Researcher: The target is an arthropod HCP-like protein: MTQVRRRYVPDSDYDDRLPFGGKVVLAKKKKPQSWIYTILEFAALSSIVALLYYSYFHFDHLHFHVTHMYAQMGHAHAQHAMGHKYLNGAGVKRNHTAAFQWFRKAADQGHPHSAYNLAVGHMQGYDTDVKKGEAHDLIKYAVDQGVEEAHDVYHRVCTKGHCKH

The starting design is a 77-residue minibinder: EEERREERRRLRIQVLFEALIPIISIILGAPLNYPAPKYLGDPDGEEKEKEYFRETRKALFAVAAAFLKAYAELLAE

A model of the two together, with the target as the first chain:
Amino acid sequence: MTQVRRRYVPDSDYDDRLPFGGKVVLAKKKKPQSWIYTILEFAALSSIVALLYYSYFHFDHLHFHVTHMYAQMGHAHAQHAMGHKYLNGAGVKRNHTAAFQWFRKAADQGHPHSAYNLAVGHMQGYDTDVKKGEAHDLIKYAVDQGVEEAHDVYHRVCTKGHCKH
Amino acid sequence: EEERREERRRLRIQVLFEALIPIISIILGAPLNYPAPKYLGDPDGEEKEKEYFRETRKALFAVAAAFLKAYAELLAE
């Protein structure tokens, strides 16, 4: 009445007592994997070398694209950084209009230095979306948020009516 | 022995793939700590920016150097 005989024992090549029924020898002799590991090692090494080469010589472009990703996700600091990258041509072709569009997005989220830069850019004659009277409000906001540079501009220029436009 | 040489080959491959993690992490994390200039013509901000890129490149190559050293040691048996 032992239950051992209920289980059919497979052919002689199969043995329950061994991993894979005695096929361990076959697993140890998978020669095709040797070629795969050689290819994998070369591919991995080549990929690291290529990545380091690109990172060393084109880091500005790489940094621009990652910053752009964060800016599109809504990070105000990244949107501010995008503004400066377009002003200076850091990893992208210089574009002052795009720069102030990014400063606008950051300023709309309350980023103080972006509000300052947007207002100053407008007063310097750059193409911005700053509306009549808005430069005063942007500078005042930057002052209220502790932007040191905005204090002088506010008192010299805005109180004399120069940022009303 | 053959088994030891196969294990060292697997370790070399593992080292190469493990190197990608910190390298990619530095690249993706770099803009989060980026000290963007605060305003137009900010000389202190421009200097901090230059130092930031210098230090970030140094960190990237320090990681690479550490992994290449580990890789070379496994090659030497």
């Amino acid at each position: 009445m032992t239950q051992v005989r209920r289980r059919y024992v497979p052919d002689s090549d199969y043995d329950d007592r061994l991993p894979f029924g005695g096929k361990v020898v076959l697993a140890k002799k998978k020669k095709p994997q040797s070629w795969i590991y050689t290819i994998l090692e070369f591919a991995a090494l080549s990929s690291i070398v290529a990545l380091l080469y690109y990172s060393y010589f084109h880091f500005d472009h790489l940094h621009f694209h990652v910053t752009h990703m964060y800016a599109q996700m809504g990070h105000a600091h990244a949107q501010h950084a995008m503004g400066h990258k377009y002003l200076n041509g850091a990893g992208v072709k210089r574009n002052h209009t795009a720069a102030f569009q990014w400063f606008r997005k950051a300023a709309d989220q309350g980023h103080p230095h972006s509000a300052y830069n947007l207002a100053v850019g407008h007063m310097q004659g750059y193409d911005t979306d700053v509306k009549k009277g808005e430069a005063h409000d942007l500078i005042k906001y930057a002052v209220d948020q502790g932007v040191e540079e905005a204090h002088d501009v506010y008192h010299r220029v805005c109180t004399k009516g120069h940022c009303k436009h | 022995e053959e088994e030891r040489r196969e294990e060292r080959r697997r370790l070399r491959i593992q080292v190469l793939f493990e190197a990608l993690i910190p390298i990619i992490s530095i690249i993706l994390g770099a803009p989060l700590n980026y000290p963007a200039p605060k305003y137009l013509g900010d000389p202190d901000g421009e200097e901090k920016e230059k130092e930031y890129f210098r230090e970030t490149r140094k960190a990237l190559f320090a990681v690479a150097a550490a992994f290449l050293k580990a890789y070379a040691e496994l090659l030497a048996e």

Where does it sit?

Modeller: The complexes are modelled, so every structure and binding outcome here is a prediction, not a measurement. The binder's first helix lies along target E41, A44, I48 and L51, reaching Y70. The following loop meets target H80, H84, H113 and N117, and the second helix covers target L52, Y56, F59 and H63. This design is our baseline until a variant beats it.

Researcher: Can you tell me whether G29→L/Y39→H/Y71→R in the binder improves or worsens binding?

Modeller: Neither; the prediction is neutral. H39 keeps tyrosine's contacts with target Y116 and E149, adding a hydrogen bond to the latter. R71 trades a hydrogen bond to target E41 for a salt bridge, and position 29 stays peripheral.

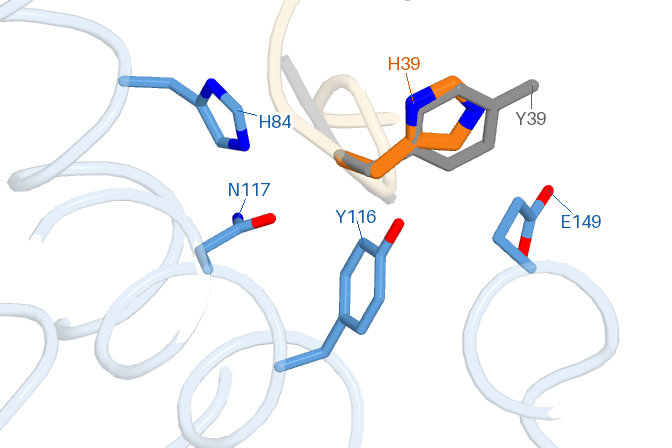
Y39→H near target Y116 and E149, with the old side chain gray, the new one orange and target residues blue. The close-ups each come from a single predicted structure, whose polar contacts are dashed; the text counts only contacts that most of the models share.

Researcher: If the baseline acquires A30→L/Y34→S/K38→N, which way would binding move?

Modeller: Nowhere, by the prediction. L30 gains packing against target F59 and H63, while in the loop S34 loses target A81 and N38 loses the backbone hydrogen bond to target N117. Gains and losses may cancel.

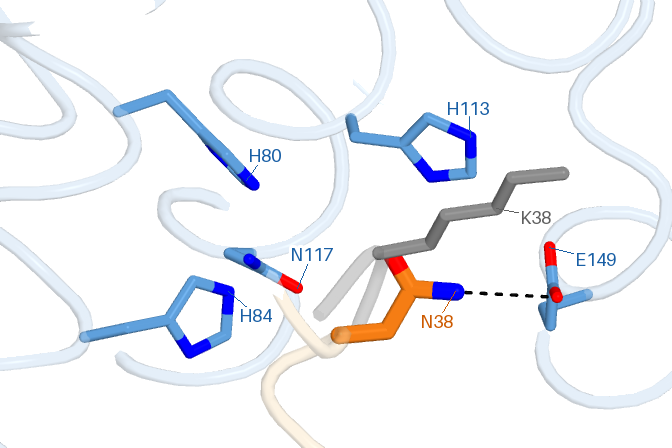
K38→N near target H113 and N117.

Researcher: Predict the consequence of R12→K/P31→Q/Y71→F for target engagement.

Modeller: Much weaker engagement is expected. Target E41 loses both its salt bridge with binder R12 and its hydrogen bond with Y71, whose hydroxyl phenylalanine lacks. Q31 hydrogen-bonds to target T67 but gives up proline's contacts with H63 and V66. The three effects cannot be separated here.

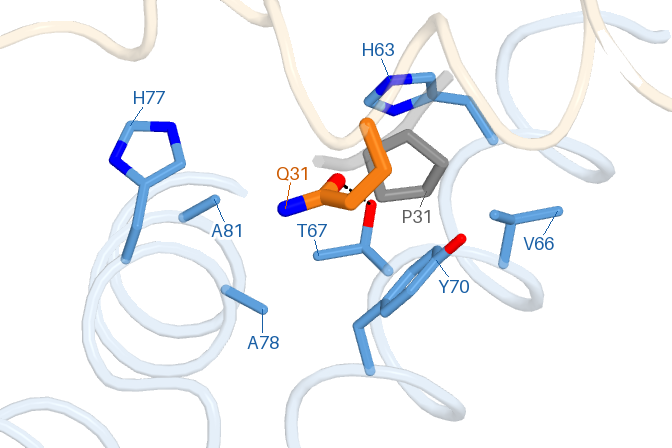
P31→Q near target H63, V66, T67 and Y70.

Researcher: Evaluate the effect of L16→T/L28→K/Y71→H on affinity.

Modeller: Predicted affinity decreases. The smaller T16 retains target A44 and I48 but loses E41 and L45, and H71 makes no hydrogen bond to E41. K28 preserves the backbone bond to target Y70, so thinner coverage around E41 is a plausible cause.

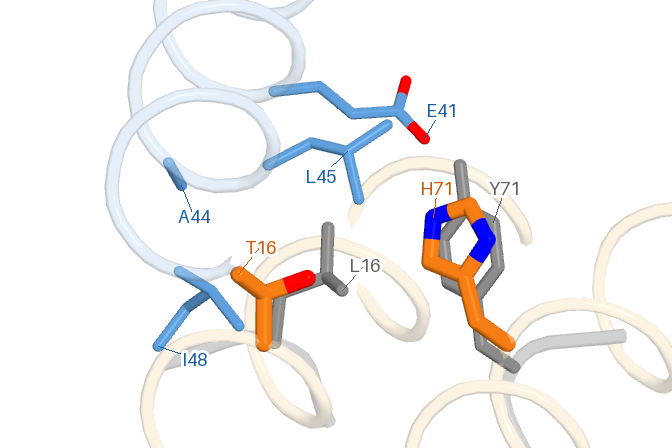
L16→T/Y71→H near target E41, A44, L45 and I48.

Researcher: We are deciding what to keep; should F17→M/L32→M/F61→K bind worse than the baseline?

Modeller: No, it is predicted to bind about the same. M32 rests on target Y70 as leucine does. M17 loses target A44 and K61 only grazes target Y56, suggesting that those phenylalanine contacts are dispensable or offset by gains elsewhere.

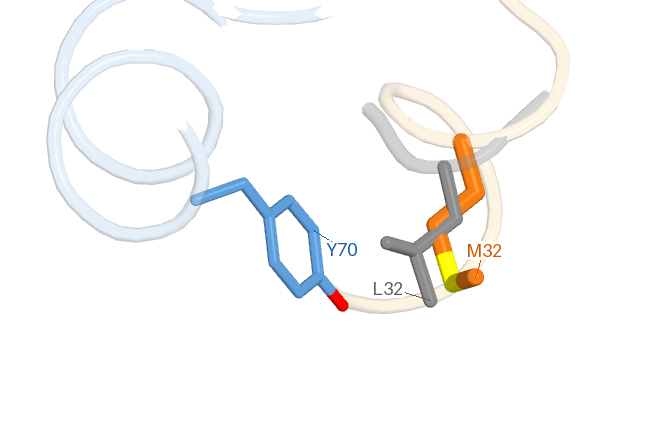
L32→M beside target Y70.

Researcher: Does the L60→I variant bind less well?

Modeller: No, it is predicted to bind better and becomes the baseline. On the second helix, leucine only brushes target L52 and S55, whereas isoleucine settles against S55. Branching nearer the backbone may fit this surface more closely.

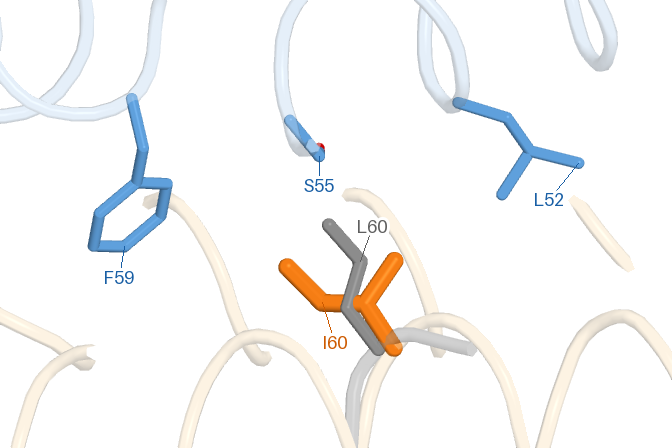
L60→I near target L52, S55 and F59.

Researcher: Does R12→W improve or worsen binding?

Modeller: It worsens predicted binding greatly. The first helix loses its salt bridge to target E41, and tryptophan finds no lasting contact. As the only change, it suggests that this charge pair matters considerably.

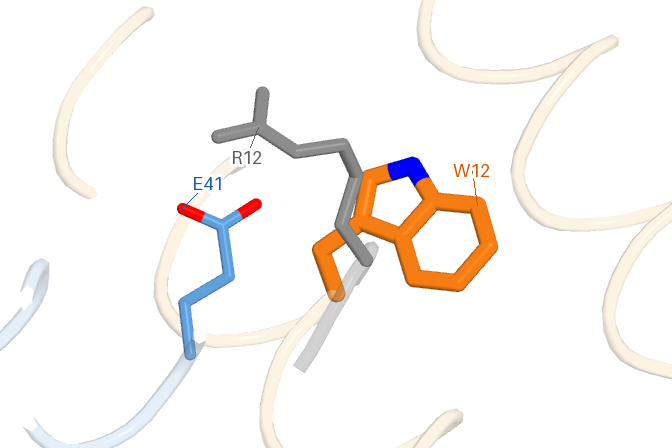
R12→W beside target E41.

Researcher: Suppose the baseline acquires E1→G/G29→K/R57→Q. Where does binding go?

Modeller: Upward in the prediction, and all three changes join the baseline. Where arginine leans on target S55 and F59, Q57 keeps F59 and hydrogen-bonds to the backbone of S55 and Y56. G1 has no stable contact and K29 only skims target Y70, but no single change can claim the gain.

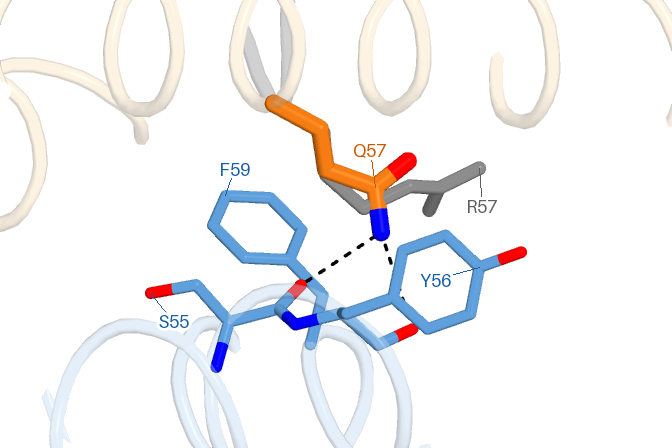
R57→Q near target S55, Y56 and F59.

Researcher: What does K38→A mean for engagement?

Modeller: Weaker predicted engagement. Alanine retains the contact with target H113 and the backbone bond to N117, so its own contacts don't explain this. Neighbouring binder Y39 loses target H113 and V147, perhaps reflecting a loop shift.

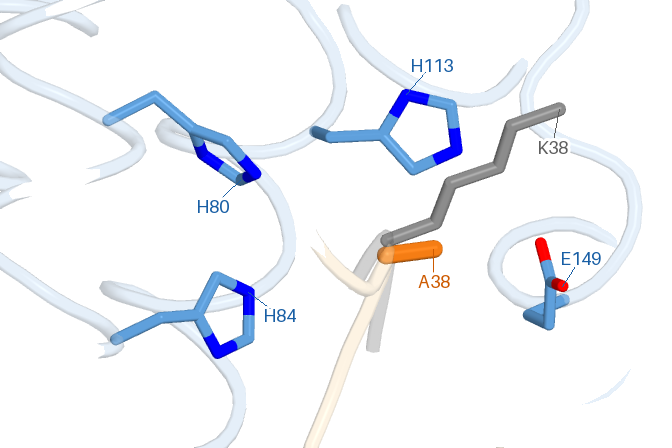
K38→A near target H80, H84, H113 and E149.

Researcher: How does A36→G/P37→D/I60→L affect affinity?

Modeller: Computed affinity falls. G36 loses target A81, and the backbone bonds to target H80 and H84 pass from binder position 37 to K38. Adding glycine and removing proline may loosen the loop, although undoing the favorable isoleucine probably contributes too.

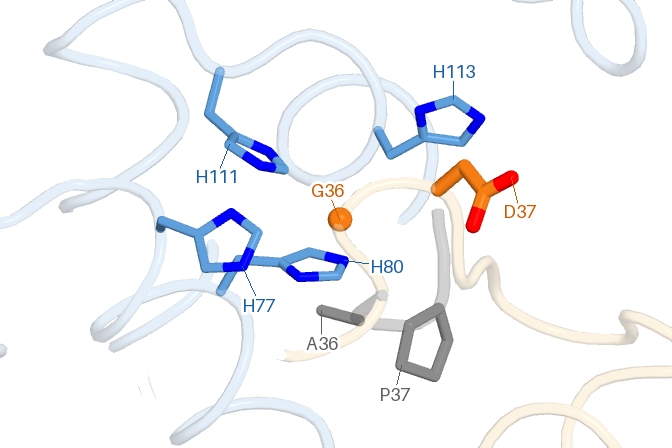
A36→G/P37→D near target H77, H80, H111 and H113, with the old binder laid onto the new pose.

Researcher: Should I13→L bind worse than the baseline?

Modeller: No, similar binding is expected. Leucine keeps the first helix against target Y37 and E41 and adds target L40. Binder R9 loses hydrogen bonds to target S34 and T38, possibly offsetting that.

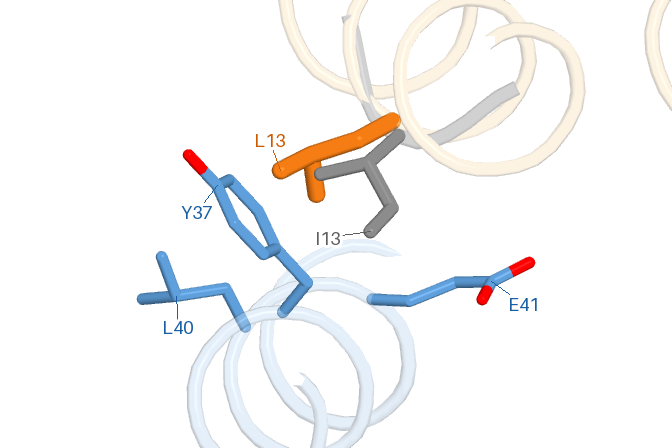
I13→L near target Y37, L40 and E41.

Researcher: Does L16→W/P37→N/F53→Y bind less well?

Modeller: Yes, far less well in the prediction. Bulky W16 loses target A44, and N37 loses proline's backbone bonds to target H80 and H84. Y53 adds a hydrogen bond to target K85, apparently without compensating. No one change is isolated.

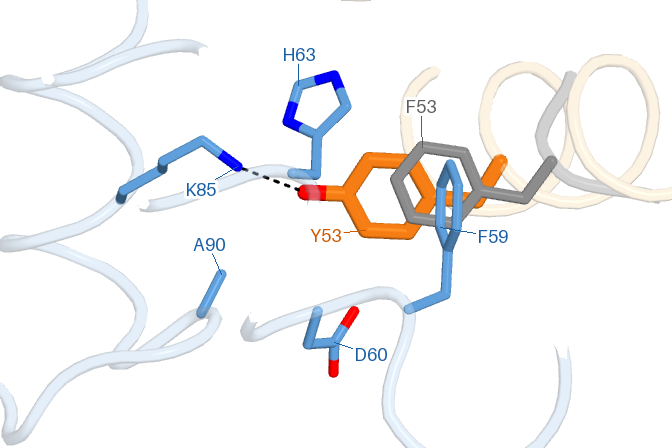
F53→Y near target F59, H63 and K85.

Researcher: Does T56→V help or hurt binding?

Modeller: Neither, as modelled. These similarly shaped side chains both lie against target F59, so threonine's hydroxyl seems unnecessary on this face of the second helix.

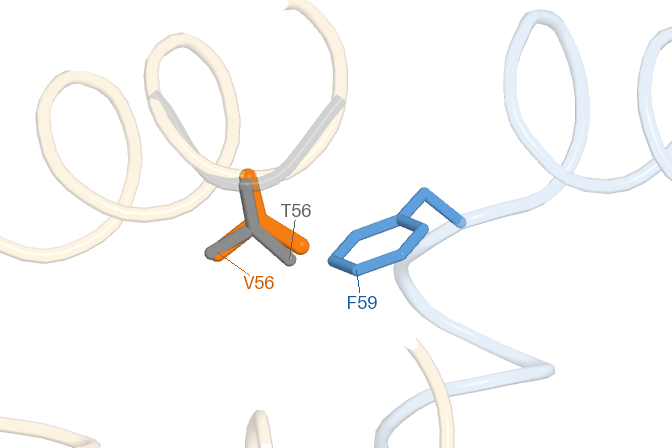
T56→V beside target F59.

Researcher: With I60→R added to the baseline, which direction would binding move?

Modeller: Predicted binding moves downward. Arginine keeps contact with target S55, adds hydrogen bonds to it and reaches F59, so local contacts don't explain the drop. Farther away, the binder loop loses packing with target F100 and V147, which may contribute.

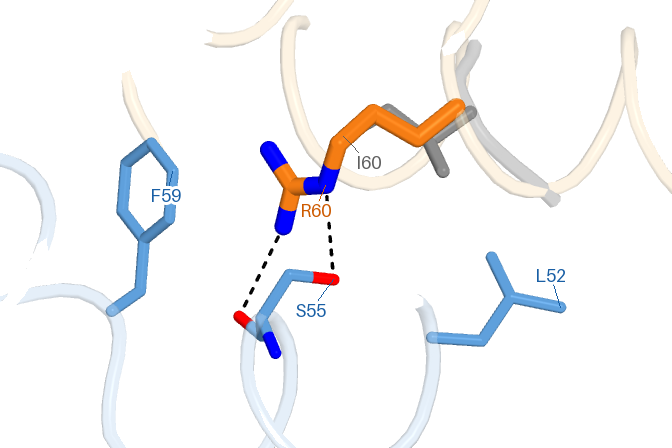
I60→R near target L52, S55 and F59.

Researcher: Predict what I13→L/P22→E/L40→I does to engagement.

Modeller: No change is expected. L13 again adds target L40, and position 22 has no stable contact either way. In the binder loop, I40 keeps target F100 and N117, trading F103 and V120 for L87 and a backbone bond to N117, perhaps an even exchange.

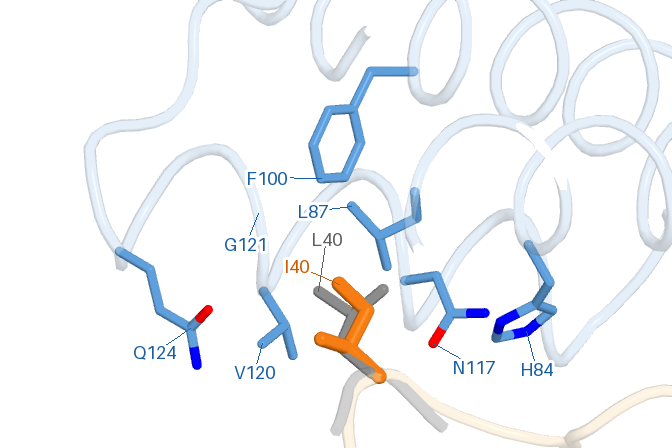
Binder L40→I near target L87, F100, N117 and V120.

Researcher: Evaluate the effect of A19→E on affinity.

Modeller: Modelled affinity decreases. Alanine on the first helix scarcely reaches target I48, while glutamate presses against it. Placing a charge beside that hydrophobic side chain probably costs more than the contact returns.

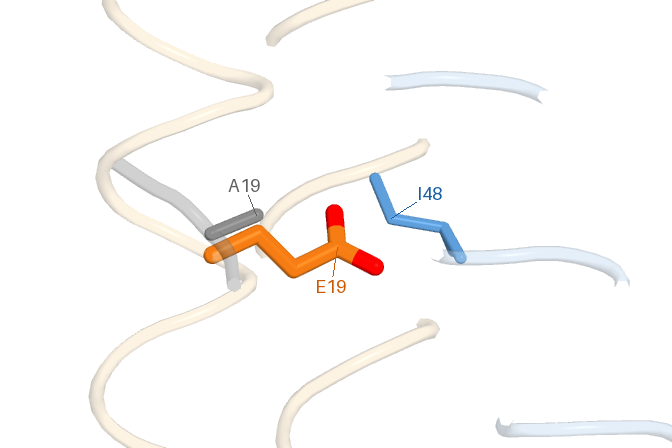
A19→E beside target I48.

Researcher: Should Q57→R bind worse than the baseline?

Modeller: No, predicted binding is about the same, so Q57 stays. Arginine contacts target S55 and F59 without glutamine's hydrogen bonds to the target backbone. Those bonds alone therefore seem not to explain the gain from E1→G/G29→K/R57→Q.

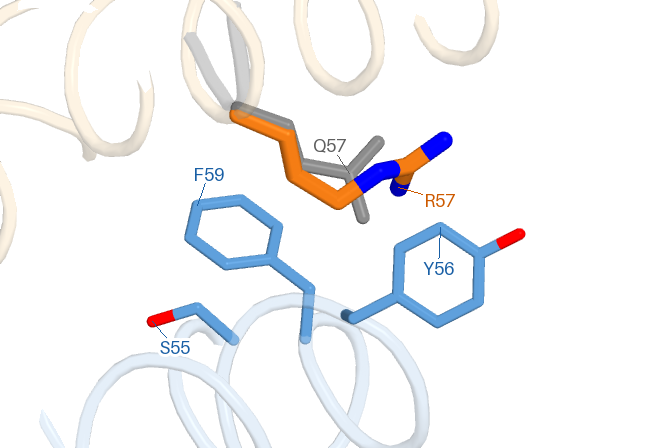
Q57→R near target S55, Y56 and F59.

Researcher: Which design is best overall?

Modeller: The one carrying E1→G/G29→K/R57→Q/L60→I. It is predicted to bind far better than the start, with a confidently modelled interface: GEERREERRRLRIQVLFEALIPIISIILKAPLNYPAPKYLGDPDGEEKEKEYFRETQKAIFAVAAAFLKAYAELLAE

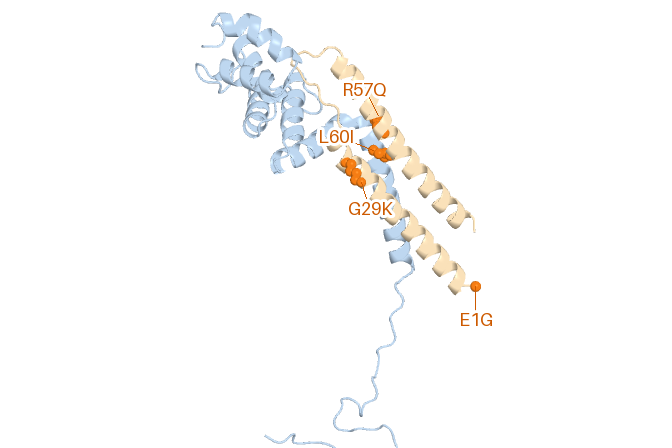
The whole final complex, target pale blue and binder pale orange, with side chains that differ from the start as orange spheres.

Researcher: What does this target want from a binder?

Modeller: The predictions favor arginine at binder position 12, paired with target E41; isoleucine at 60, against target S55; and lysine over alanine at 38, beside target H113. Single changes support each. Less certainly, since the evidence comes from combined changes, they favor leucine at binder 16 against target A44, L45 and I48, prolines at binder 31 and 37, and a side chain at binder 71 that bonds to target E41, such as tyrosine or arginine. Binder positions 13, 40 and 56 appear to tolerate similarly sized replacements, and 57 accepts glutamine or arginine.

The predictions argue against breaking the salt bridge to target E41, putting glutamate against target I48, placing arginine at binder 60 and, tentatively, disturbing the loop's backbone bonds to target H80 and H84.